The target is a MerR family transcriptional regulator from Actinomycetes.

Target sequence: MLIGELAERTGTSERLLRHYERAGLLRPERLPNGYRTYADSDAATVRRIRALLAAGLPTRVIRQVLPCTTGAAAVLPCPGVLDALRHQLRELEQRSAELAAAREVLRETIAGAESRDADADQRRNASQQPDI

Starting binder sequence: SDDDDDEEIDAFFAAHEAMLEFLYRLAASGGSSETERIIRALLSLAQALFQEFLASFDRDDDD

Predicted starting complex, target first:
């Protein structure tokens, strides 16, 4: 497939796909006319690159991980790569816990505001012009 | 090759990766829980800005 089809299939701009090539994350073949051509496996590679970038891994780590995941029948992580992946997993778990805690604070704040609205309505009704 | 150079994207990736490296080293040096919280907030902000930058290209294509 050409770069336009790869971009559409992966939701990734052509500028970013060319950057991935310059960064050594993709290795397209060249047609006689000079156009890049990609295999179906390249679409899977792009999706993995996007997921690893979203997880906060730098490009140099992703470059080391991709050969370990795409080139071998069994994925054998390089020693330094495994430590980097473990570090990123701990960071993601910490962010997830902080997000969960923030969500709980927001729920409590909304509940408190709703109680104050109920108290304000009760106080207004009791003090001056009670609804009959 | 330089036939598809994109100084803007290449510079942004390089800057983002340098910022992550700096902040990760700062976090690894240890410190107070308040200092660590500030560093994590900066990491989160840097990552959010990076993801917004990446997404800007997809919005231009999707229209």
């Amino acid at each position: 497939m050409l770069i336009g089809e790869l971009a559409e299939r992966t939701g990734t701009s052509e500028r970013l796909l060319r950057h991935y090539e310059r960064a050594g994350l993709l290795r397209p073949e060249r047609l006689p006319n000079g156009y890049r051509t990609y295999a179906d496996s390249d679409a899977a590679t792009v999706r993995r690159i996007r997921a690893l970038l979203a997880a906060g891994l730098p490009t140099r780590v992703i470059r080391q991980v991709l050969p370990c995941t795409t080139g071998a029948a069994a994925v054998l992580p390089c020693p330094g790569v495994l430590d980097a992946l473990r570090h990123q997993l701990r960071e993601l778990e910490q962010r997830s816990a902080e997000l969960a805690a923030a969500r709980e604070v927001l729920r409590e704040t909304i509940a408190g505001a709703e109680s104050r609205d109920a108290d304000a309505d009760q106080r207004r009704n009791a003090s001056q012009q009670p609804d009959i | 090759s330089d036939d598809d150079d994109d100084e803007e994207i290449d510079a942004f990736f390089a800057a983002h990766e340098a910022m992550l490296e700096f902040l990760y080293r700062l976090a690894a040096s240890g410190g107070s829980s308040e200092t660590e919280r500030i560093i994590r907030a900066l990491l989160s902000l840097a990552q959010a800005l990076f993801q917004e930058f990446l997404a800007s290209f997809d919005r231009d294509d999707d229209d």

Every structure and outcome here is a computed prediction, and no affinity has been measured.

Is the binder with glutamate 8 to glutamine and phenylalanine 13 to histidine predicted to bind more poorly than its parent sequence, the starting design? Yes, far more poorly. In the first helix of the parent sequence, Glu8 forms a salt bridge with target Arg15, and Phe13 packs against target Leu16, His19 and Leu53. The variant cannot be placed reliably. Removing a charge and putting a polar ring on a largely hydrophobic patch could both be costly.

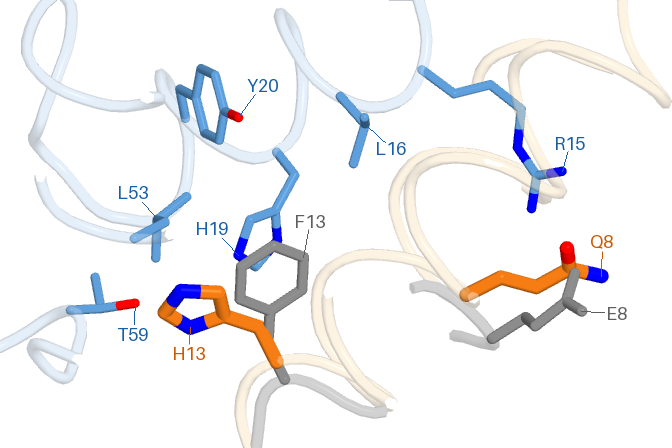
Phenylalanine 13 to histidine and glutamate 8 to glutamine, laid onto the earlier pose near target Arg15, Leu16, His19 and Leu53, with old side chains gray, new ones orange and target residues blue. The close-ups each come from a single predicted structure, whose polar contacts are dashed; the discussion ignores those that don't recur across predictions.

What do aspartate 6 to glycine, leucine 54 to tyrosine, phenylalanine 57 to tyrosine and aspartate 61 to tryptophan do to predicted affinity? They reduce it. Binder Asp6 pairs with target Arg15, while Asp61 only grazes the target. On the binder's second helix, Leu54 and Phe57 both cover target Leu16. No dependable pose emerges, but tyrosine hydroxyls may suit that nonpolar spot poorly, and glycine tends to loosen a helix.

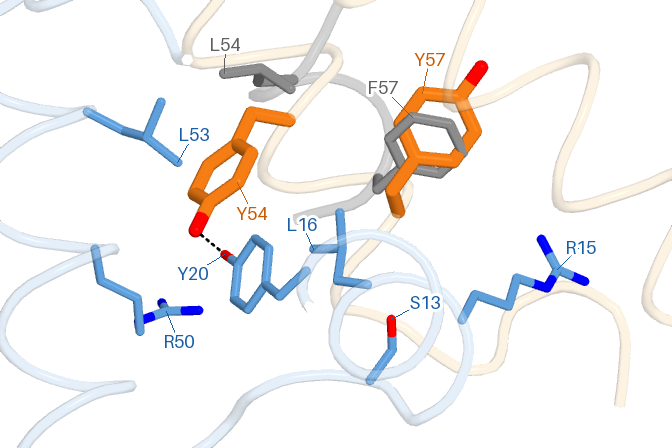
Leucine 54 to tyrosine and phenylalanine 57 to tyrosine, with target Arg15, Leu16 and Leu53.

How would you categorise aspartate 2 to glutamine, isoleucine 9 to threonine, serine 56 to glutamine and aspartate 62 to alanine: predicted to enhance affinity, reduce it or neither? They are predicted to enhance it greatly, and this variant becomes the parent sequence. Binder Ile9 packed on target Arg15, Leu16 and His19. Thr9 keeps the His19 contact and hydrogen-bonds to Arg15, so a small polar residue may suit this charged rim. Binder Gln2 gains packing on target Arg18, while positions 56 and 62 make no lasting contact. No single edit can claim the gain.

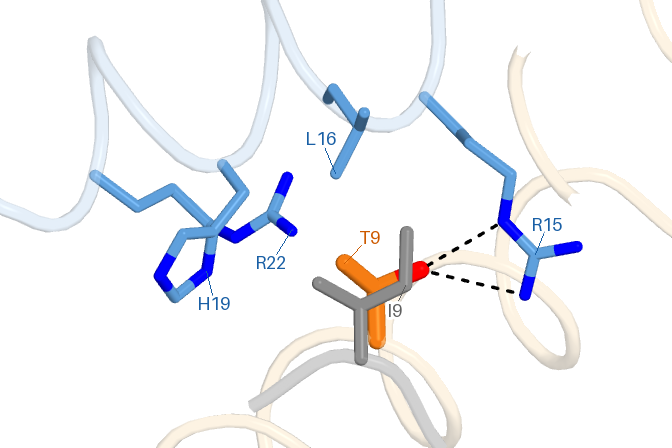
Isoleucine 9 to threonine, with target Arg15, Leu16 and His19.

Do glutamine 51 to isoleucine and leucine 54 to tryptophan improve predicted binding, or are they a liability? They are a serious liability in the model. Binder Gln51 hydrogen-bonds to the backbone of target Leu53, and binder Leu54 rests on target Leu16. Isoleucine cannot make that side-chain bond and tryptophan needs much more room, though with the variant's placement uncertain, both explanations are guesses.

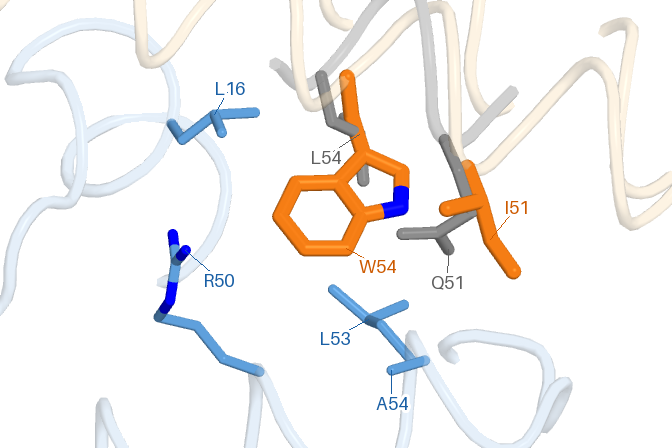
Leucine 54 to tryptophan and glutamine 51 to isoleucine, with target Leu16, Arg50, Leu53 and Ala54.

Is the variant with glutamate 8 to tyrosine and glutamine 47 to phenylalanine expected to be a poorer binder than the parent sequence? Yes, a poorer one. Binder position 8 loses its salt bridge to target Arg15, and binder Asp5 and Thr9 lose their hydrogen bonds to that arginine. Binder Phe47 trades a hydrogen bond to the backbone of target Leu53 for packing on target Ala54 and Gly56. The new packing apparently fails to repay the lost polar contacts.

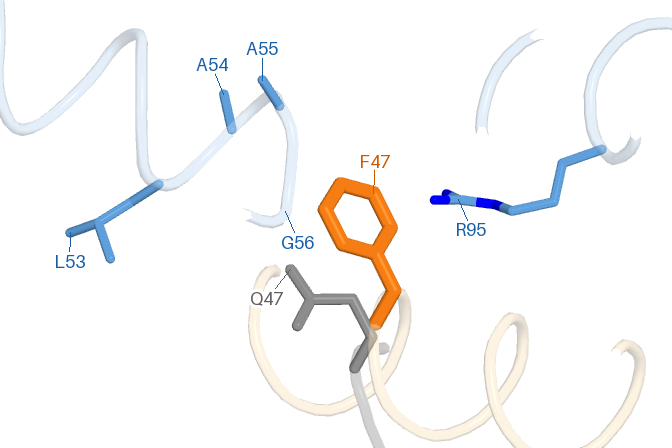
Glutamine 47 to phenylalanine, with target Leu53, Ala54 and Gly56.

What happens to computed affinity with glutamate 8 to aspartate and phenylalanine 57 to arginine? It falls sharply. In the parent sequence, Glu8 pairs with target Arg15, and Phe57 lies against that arginine and target Leu16. The model finds no convincing arrangement for the variant. Aspartate keeps the charge with less reach, while the new arginine would bring like charges together, a plausible source of trouble.

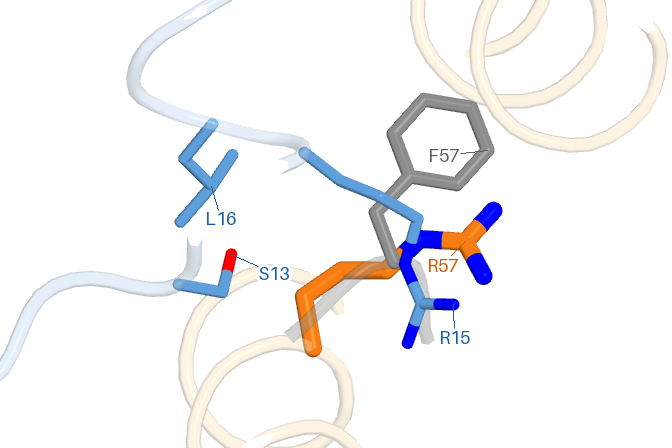
Phenylalanine 57 to arginine, with target Ser13, Arg15 and Leu16.

Are threonine 9 to histidine and phenylalanine 13 to leucine, taken together, enhancing, reducing or neutral for predicted affinity? Strongly reducing. Binder Thr9 hydrogen-bonds to target Arg15 and touches target His19, while binder Phe13 covers target Leu16 and His19. The variant's pose is too uncertain to read. Histidine may crowd the threonine's place, and leucine, although hydrophobic, lacks the broad face of an aromatic ring.

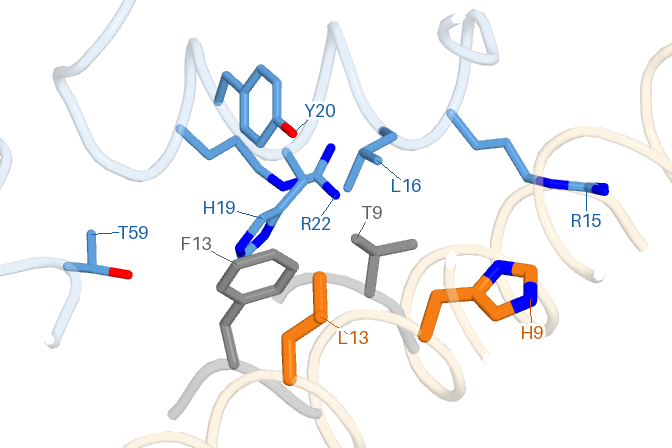
Phenylalanine 13 to leucine and threonine 9 to histidine, with target Arg15, Leu16 and His19.

Do phenylalanine 13 to histidine, glutamate 17 to glutamine, glutamine 51 to methionine and leucine 54 to isoleucine help or hinder modelled binding? They hinder it badly. Binder Glu17 packs on target Pro58 and Thr59 and hydrogen-bonds to both the side chain and backbone of Thr59, bonds that a neutral amide might weaken. The other edits alter the binder's contacts with target Leu16, His19 and Leu53. Without a trustworthy pose, the loss cannot be divided among the four.

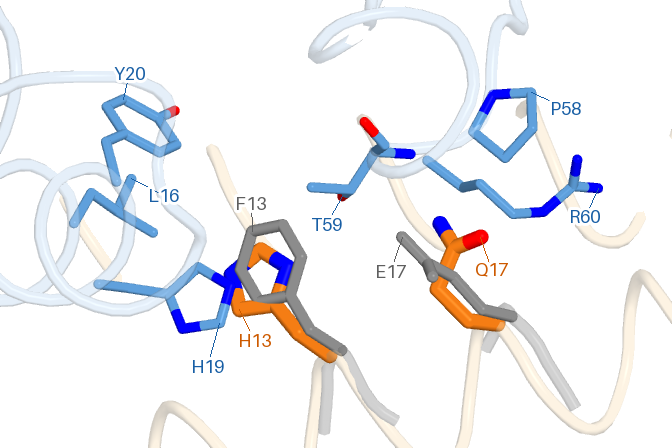
Glutamate 17 to glutamine and phenylalanine 13 to histidine, laid onto the earlier pose near target Leu16, His19, Pro58 and Thr59.

Is the variant with glutamine 51 to methionine and aspartate 60 to glutamate a poorer binder in the prediction? No, it is predicted to be a better one, and it becomes the parent sequence. Binder Met51 gives up the hydrogen bond to the backbone of target Leu53 and packs on target Ala54, a natural partner for a flexible nonpolar chain. Binder Glu60 just brushes target Arg15, where aspartate made no steady contact, and binder Phe13 gains packing on target Tyr20 and Leu53. The same methionine appeared in the previous step, a reminder that a group's outcome does not judge each member.

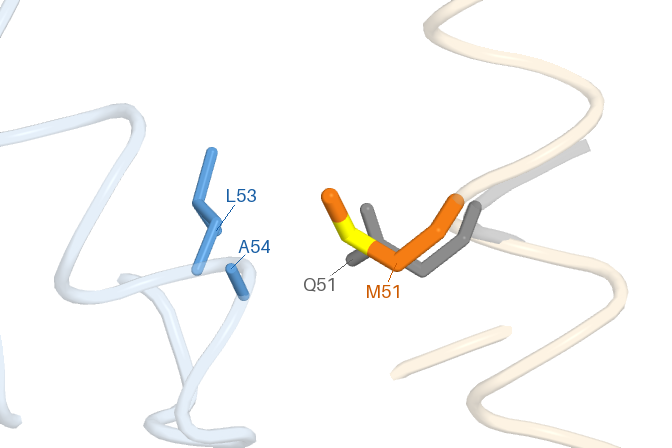
Glutamine 51 to methionine, with target Leu53 and Ala54.

What do glutamine 2 to alanine and leucine 54 to tryptophan do to expected affinity? They lower it. Binder Ala2 keeps little of the glutamine's packing on target Arg18. Where binder Leu54 packed only on target Leu16, Trp54 also reaches target Arg50, Leu53 and Ala54 and hydrogen-bonds to target Tyr20. Meanwhile, binder Glu17 loses a hydrogen bond to target Thr59 and gains one to the backbone of target Arg60. The contacts do not clearly explain the decline, though the large ring may shift how the binder sits.

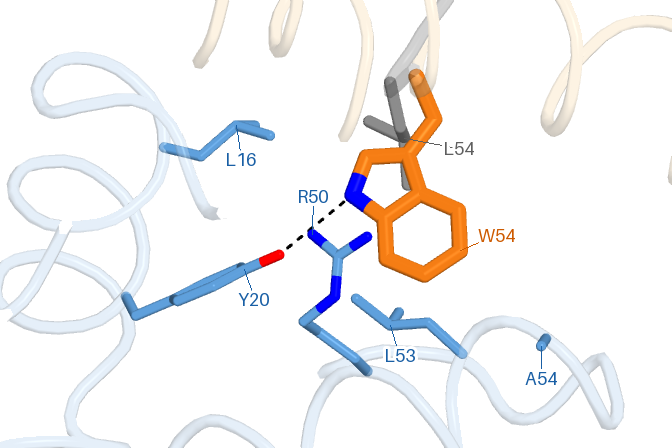
Leucine 54 to tryptophan, with target Leu16, Tyr20, Arg50, Leu53 and Ala54.

Where do methionine 51 to valine and phenylalanine 57 to glutamate belong: with edits predicted to enhance affinity, reduce it or leave it alone? With those that reduce it, and by a wide margin. The shorter binder Val51 hardly reaches target Ala54. Binder Glu57 still packs on target Arg15 and Leu16 and adds a salt bridge to Arg15, but binder Asp5, Glu8 and Thr9 lose polar contacts with that arginine. The new acid may compete with existing partners while making a poor cover for leucine.

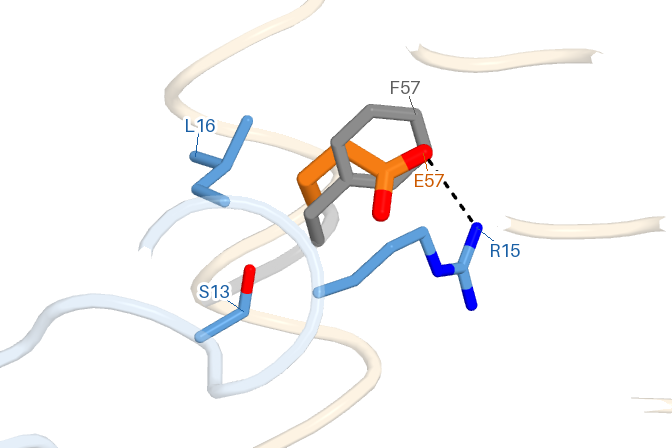
Phenylalanine 57 to glutamate, with target Ser13, Arg15 and Leu16.

Are phenylalanine 12 to valine and leucine 43 to arginine an improvement or a liability for predicted binding? An improvement, and both pass into the new parent sequence. Neither original binder residue touches the target steadily, nor does Val12. Arg43, on the binder's second helix, forms a salt bridge with target Glu91, and nearby binder Arg40 gains one with target Glu98. Binder Asp5 also gains a salt bridge to target Arg15. Positive charge seems to suit the acidic patch, though the valine may contribute indirectly.

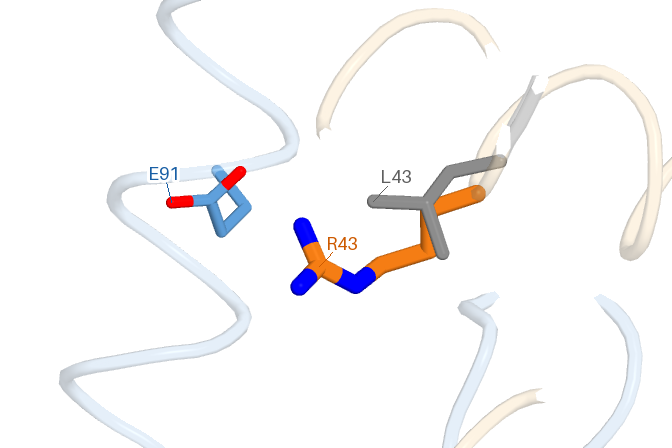
Leucine 43 to arginine, with target Glu91.

Do glutamate 8 to lysine, phenylalanine 13 to methionine, arginine 40 to lysine and phenylalanine 57 to leucine make a poorer predicted binder? Yes, much poorer. Binder Lys8 loses the salt bridge to target Arg15, whose charge it now shares. Binder Lys40 hydrogen-bonds to target Gln94 but lacks the arginine's bridges to target Glu91 and Glu98. Binder Met13 lets go of target Leu53, and binder Leu57 of target Leu16. Charge pairing and hydrophobic coverage shrink together, and either could account for the drop.

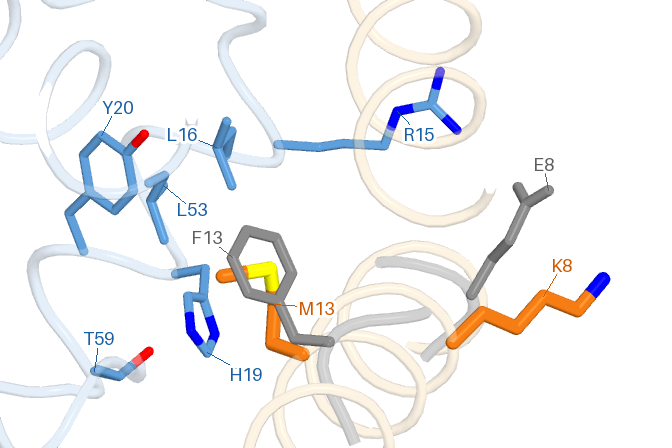
Phenylalanine 13 to methionine and glutamate 8 to lysine, with target Arg15, Leu16, His19 and Leu53.

How do glutamine 2 to arginine and aspartate 5 to alanine affect modelled affinity? They leave it about where it is, and the parent sequence stays. Binder Arg2 still packs on target Arg18, though it brings positive charge close to that residue and target Arg36. Binder Ala5 loses the aspartate's salt bridge and backbone hydrogen bond to target Arg15. Both look unfavorable, so the contacts do not explain the outcome. Perhaps this end of the binder carries little of the load.

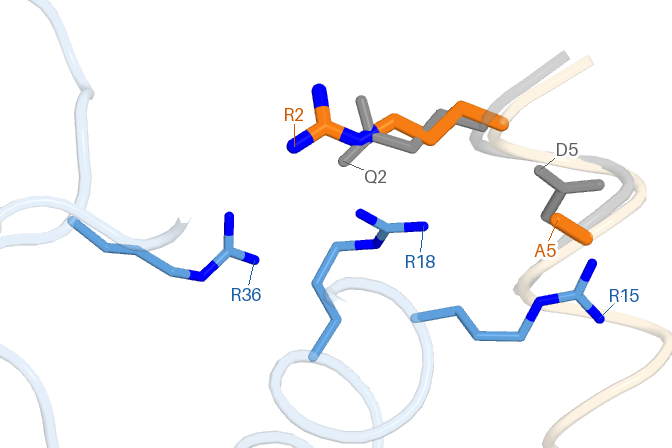
Glutamine 2 to arginine and aspartate 5 to alanine, with target Arg15, Arg18 and Arg36.

How would you class the predicted effect on affinity of aspartate 3 to glutamate, glutamate 21 to aspartate, serine 44 to leucine and alanine 62 to aspartate? As roughly neutral, so none is kept. Binder positions 3 and 62 remain without steady contacts, and binder Asp21 preserves the salt bridge to target Arg60. Binder Leu44 packs on target Arg95, which serine only grazed, while binder Arg43 loses its bridge to target Glu91. These changes may cancel, or may each matter little.

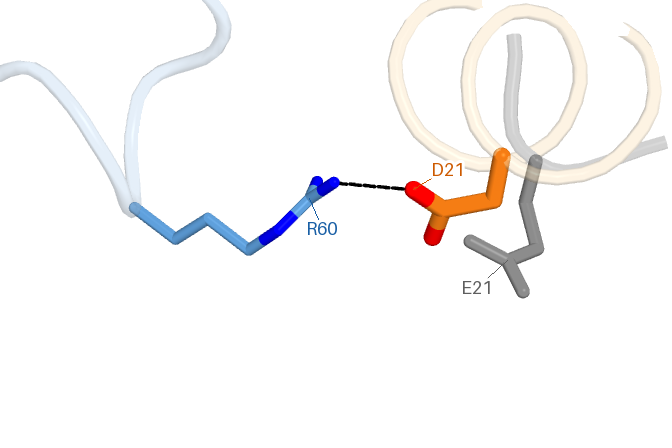
Glutamate 21 to aspartate, with target Arg60.

Do aspartate 5 to glutamate, glutamate 17 to lysine, leucine 20 to glutamate and glutamine 47 to lysine benefit predicted binding, or cost it? They cost it heavily. Binder Glu5 loses a backbone hydrogen bond to target Arg15 but bridges both Arg15 and target Arg18. Binder Lys17 loses the glutamate's whole hold on target Pro58 and Thr59, and binder position 20 loses its faint touch on Pro58. Binder Lys47 abandons hydrogen bonds to the backbone of target Leu53 and Ala54 and sits near the like charge of target Arg95. The lysines are the likeliest culprits, though neither is tested alone.

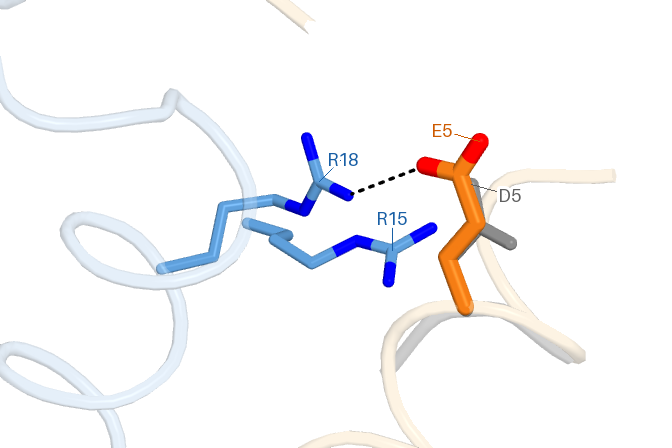
Aspartate 5 to glutamate, with target Arg15 and Arg18.

Is the variant with serine 44 to aspartate and glutamate 60 to valine computed to bind more poorly than the parent sequence? No, its predicted binding is about equivalent, and the parent sequence remains. Binder Asp44 turns a glancing contact with target Arg95 into packing and a salt bridge. Binder Val60 loses the bridge that Glu60 makes to target Arg15 in the current parent sequence. One charge pair replaces another, which may explain the balance.

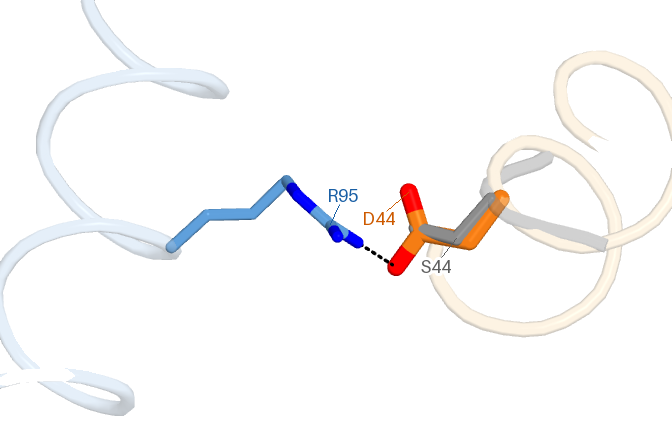
Serine 44 to aspartate, with target Arg95.

What do glutamine 47 to threonine, phenylalanine 50 to tryptophan, phenylalanine 57 to aspartate and aspartate 58 to serine do to predicted affinity? They cut it steeply. Binder Thr47 loses the bonds to the backbone of target Leu53 and Ala54, and binder Trp50 loses the packing on Leu53. Binder Asp57 bonds to target Ser13 and Arg15 but leaves target Leu16. Binder Ser58 gives up hydrogen bonds to target Ser13 and a salt bridge to target Arg50, contacting target Gly11 and Thr12 instead. The new polar contacts seem a poor exchange for so much of the second helix's grip.

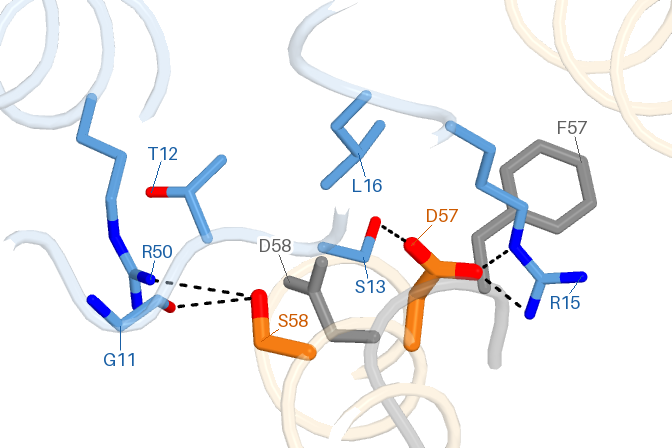
Aspartate 58 to serine and phenylalanine 57 to aspartate, with target Gly11, Thr12, Ser13, Arg15, Leu16 and Arg50.

Are glutamine 2 to aspartate, glutamate 8 to aspartate, threonine 9 to isoleucine and methionine 51 to glutamine expected to enhance affinity, reduce it or make no difference? They are expected to reduce it greatly. Binder Asp2 leaves target Arg18, and binder Ile9 trades the hydrogen bond to target Arg15 for packing on target Arg15, Leu16 and His19. Binder Asp8 still bridges to Arg15, and binder Gln51 still packs on target Ala54. Elsewhere, binder Arg40 loses its bridge to target Glu91. Three of these edits restore starting residues, which supports the earlier replacements as a group without singling one out.

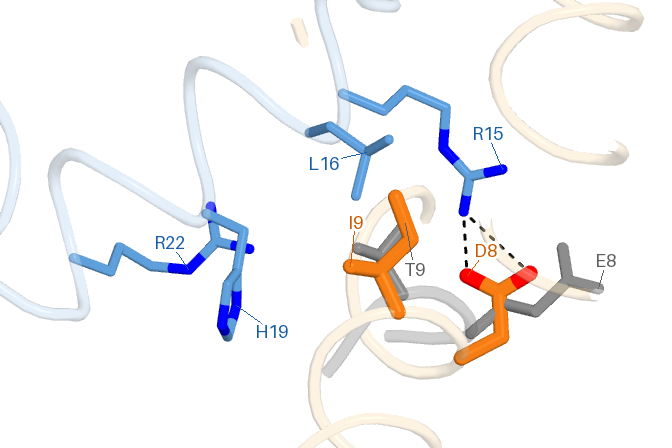
Threonine 9 to isoleucine and glutamate 8 to aspartate, with target Arg15, Leu16 and His19.

The best design is the parent sequence established by phenylalanine 12 to valine and leucine 43 to arginine. It also carries the earlier Gln2, Thr9, Met51, Gln56, Glu60 and Ala62. It is predicted to bind far better than the starting design, with a confidently modelled interface.

Final binder sequence: SQDDDDEETDAVFAAHEAMLEFLYRLAASGGSSETERIIRALRSLAQALFMEFLAQFDREDAD

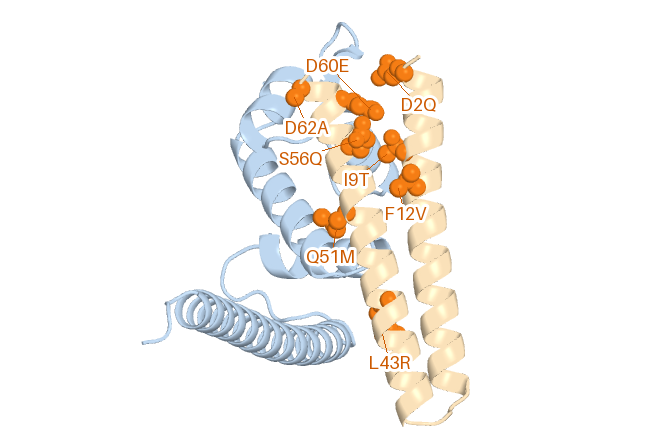
The whole final complex, with the target pale blue, the binder pale orange and side chains that differ from the start as orange spheres.

So what does this target want from a binder? Because every step combines edits, the preferences at single positions are inferences. The predictions favor a hydrophobic center over target Leu16, Leu53 and Ala54, supplied by binder Phe13, Phe50, Met51, Leu54 and Phe57. Every variant that replaces Phe13, Leu54 or Phe57 fares worse, even with another nonpolar residue, so shape appears to matter along with hydrophobicity.

Around that center, the predictions favor matched polar groups. Binder Asp6, Glu8, Thr9 and Asp10 offer acids and a small hydroxyl to the basic stretch of target Arg15, Arg18, His19 and Arg22. Binder Glu17 hydrogen-bonds to target Thr59, binder Gln47 to the backbone of target Leu53 and Ala54, and binder Asp58 engages target Ser13 and Arg50. Target Glu91 and Glu98 call for the opposite charge, provided by binder Arg40 and Arg43. Binder positions 2, 3, 5, 21, 44, 60 and 62 appear more forgiving.

The predictions argue against positive charge at binder positions 8, 17, 47 and 57, extra bulk at 54, and giving up the aromatic ring at 57 for another salt bridge. Above all, they favor keeping the existing fit, since a side chain that makes more contacts can still belong to a poorer predicted binder.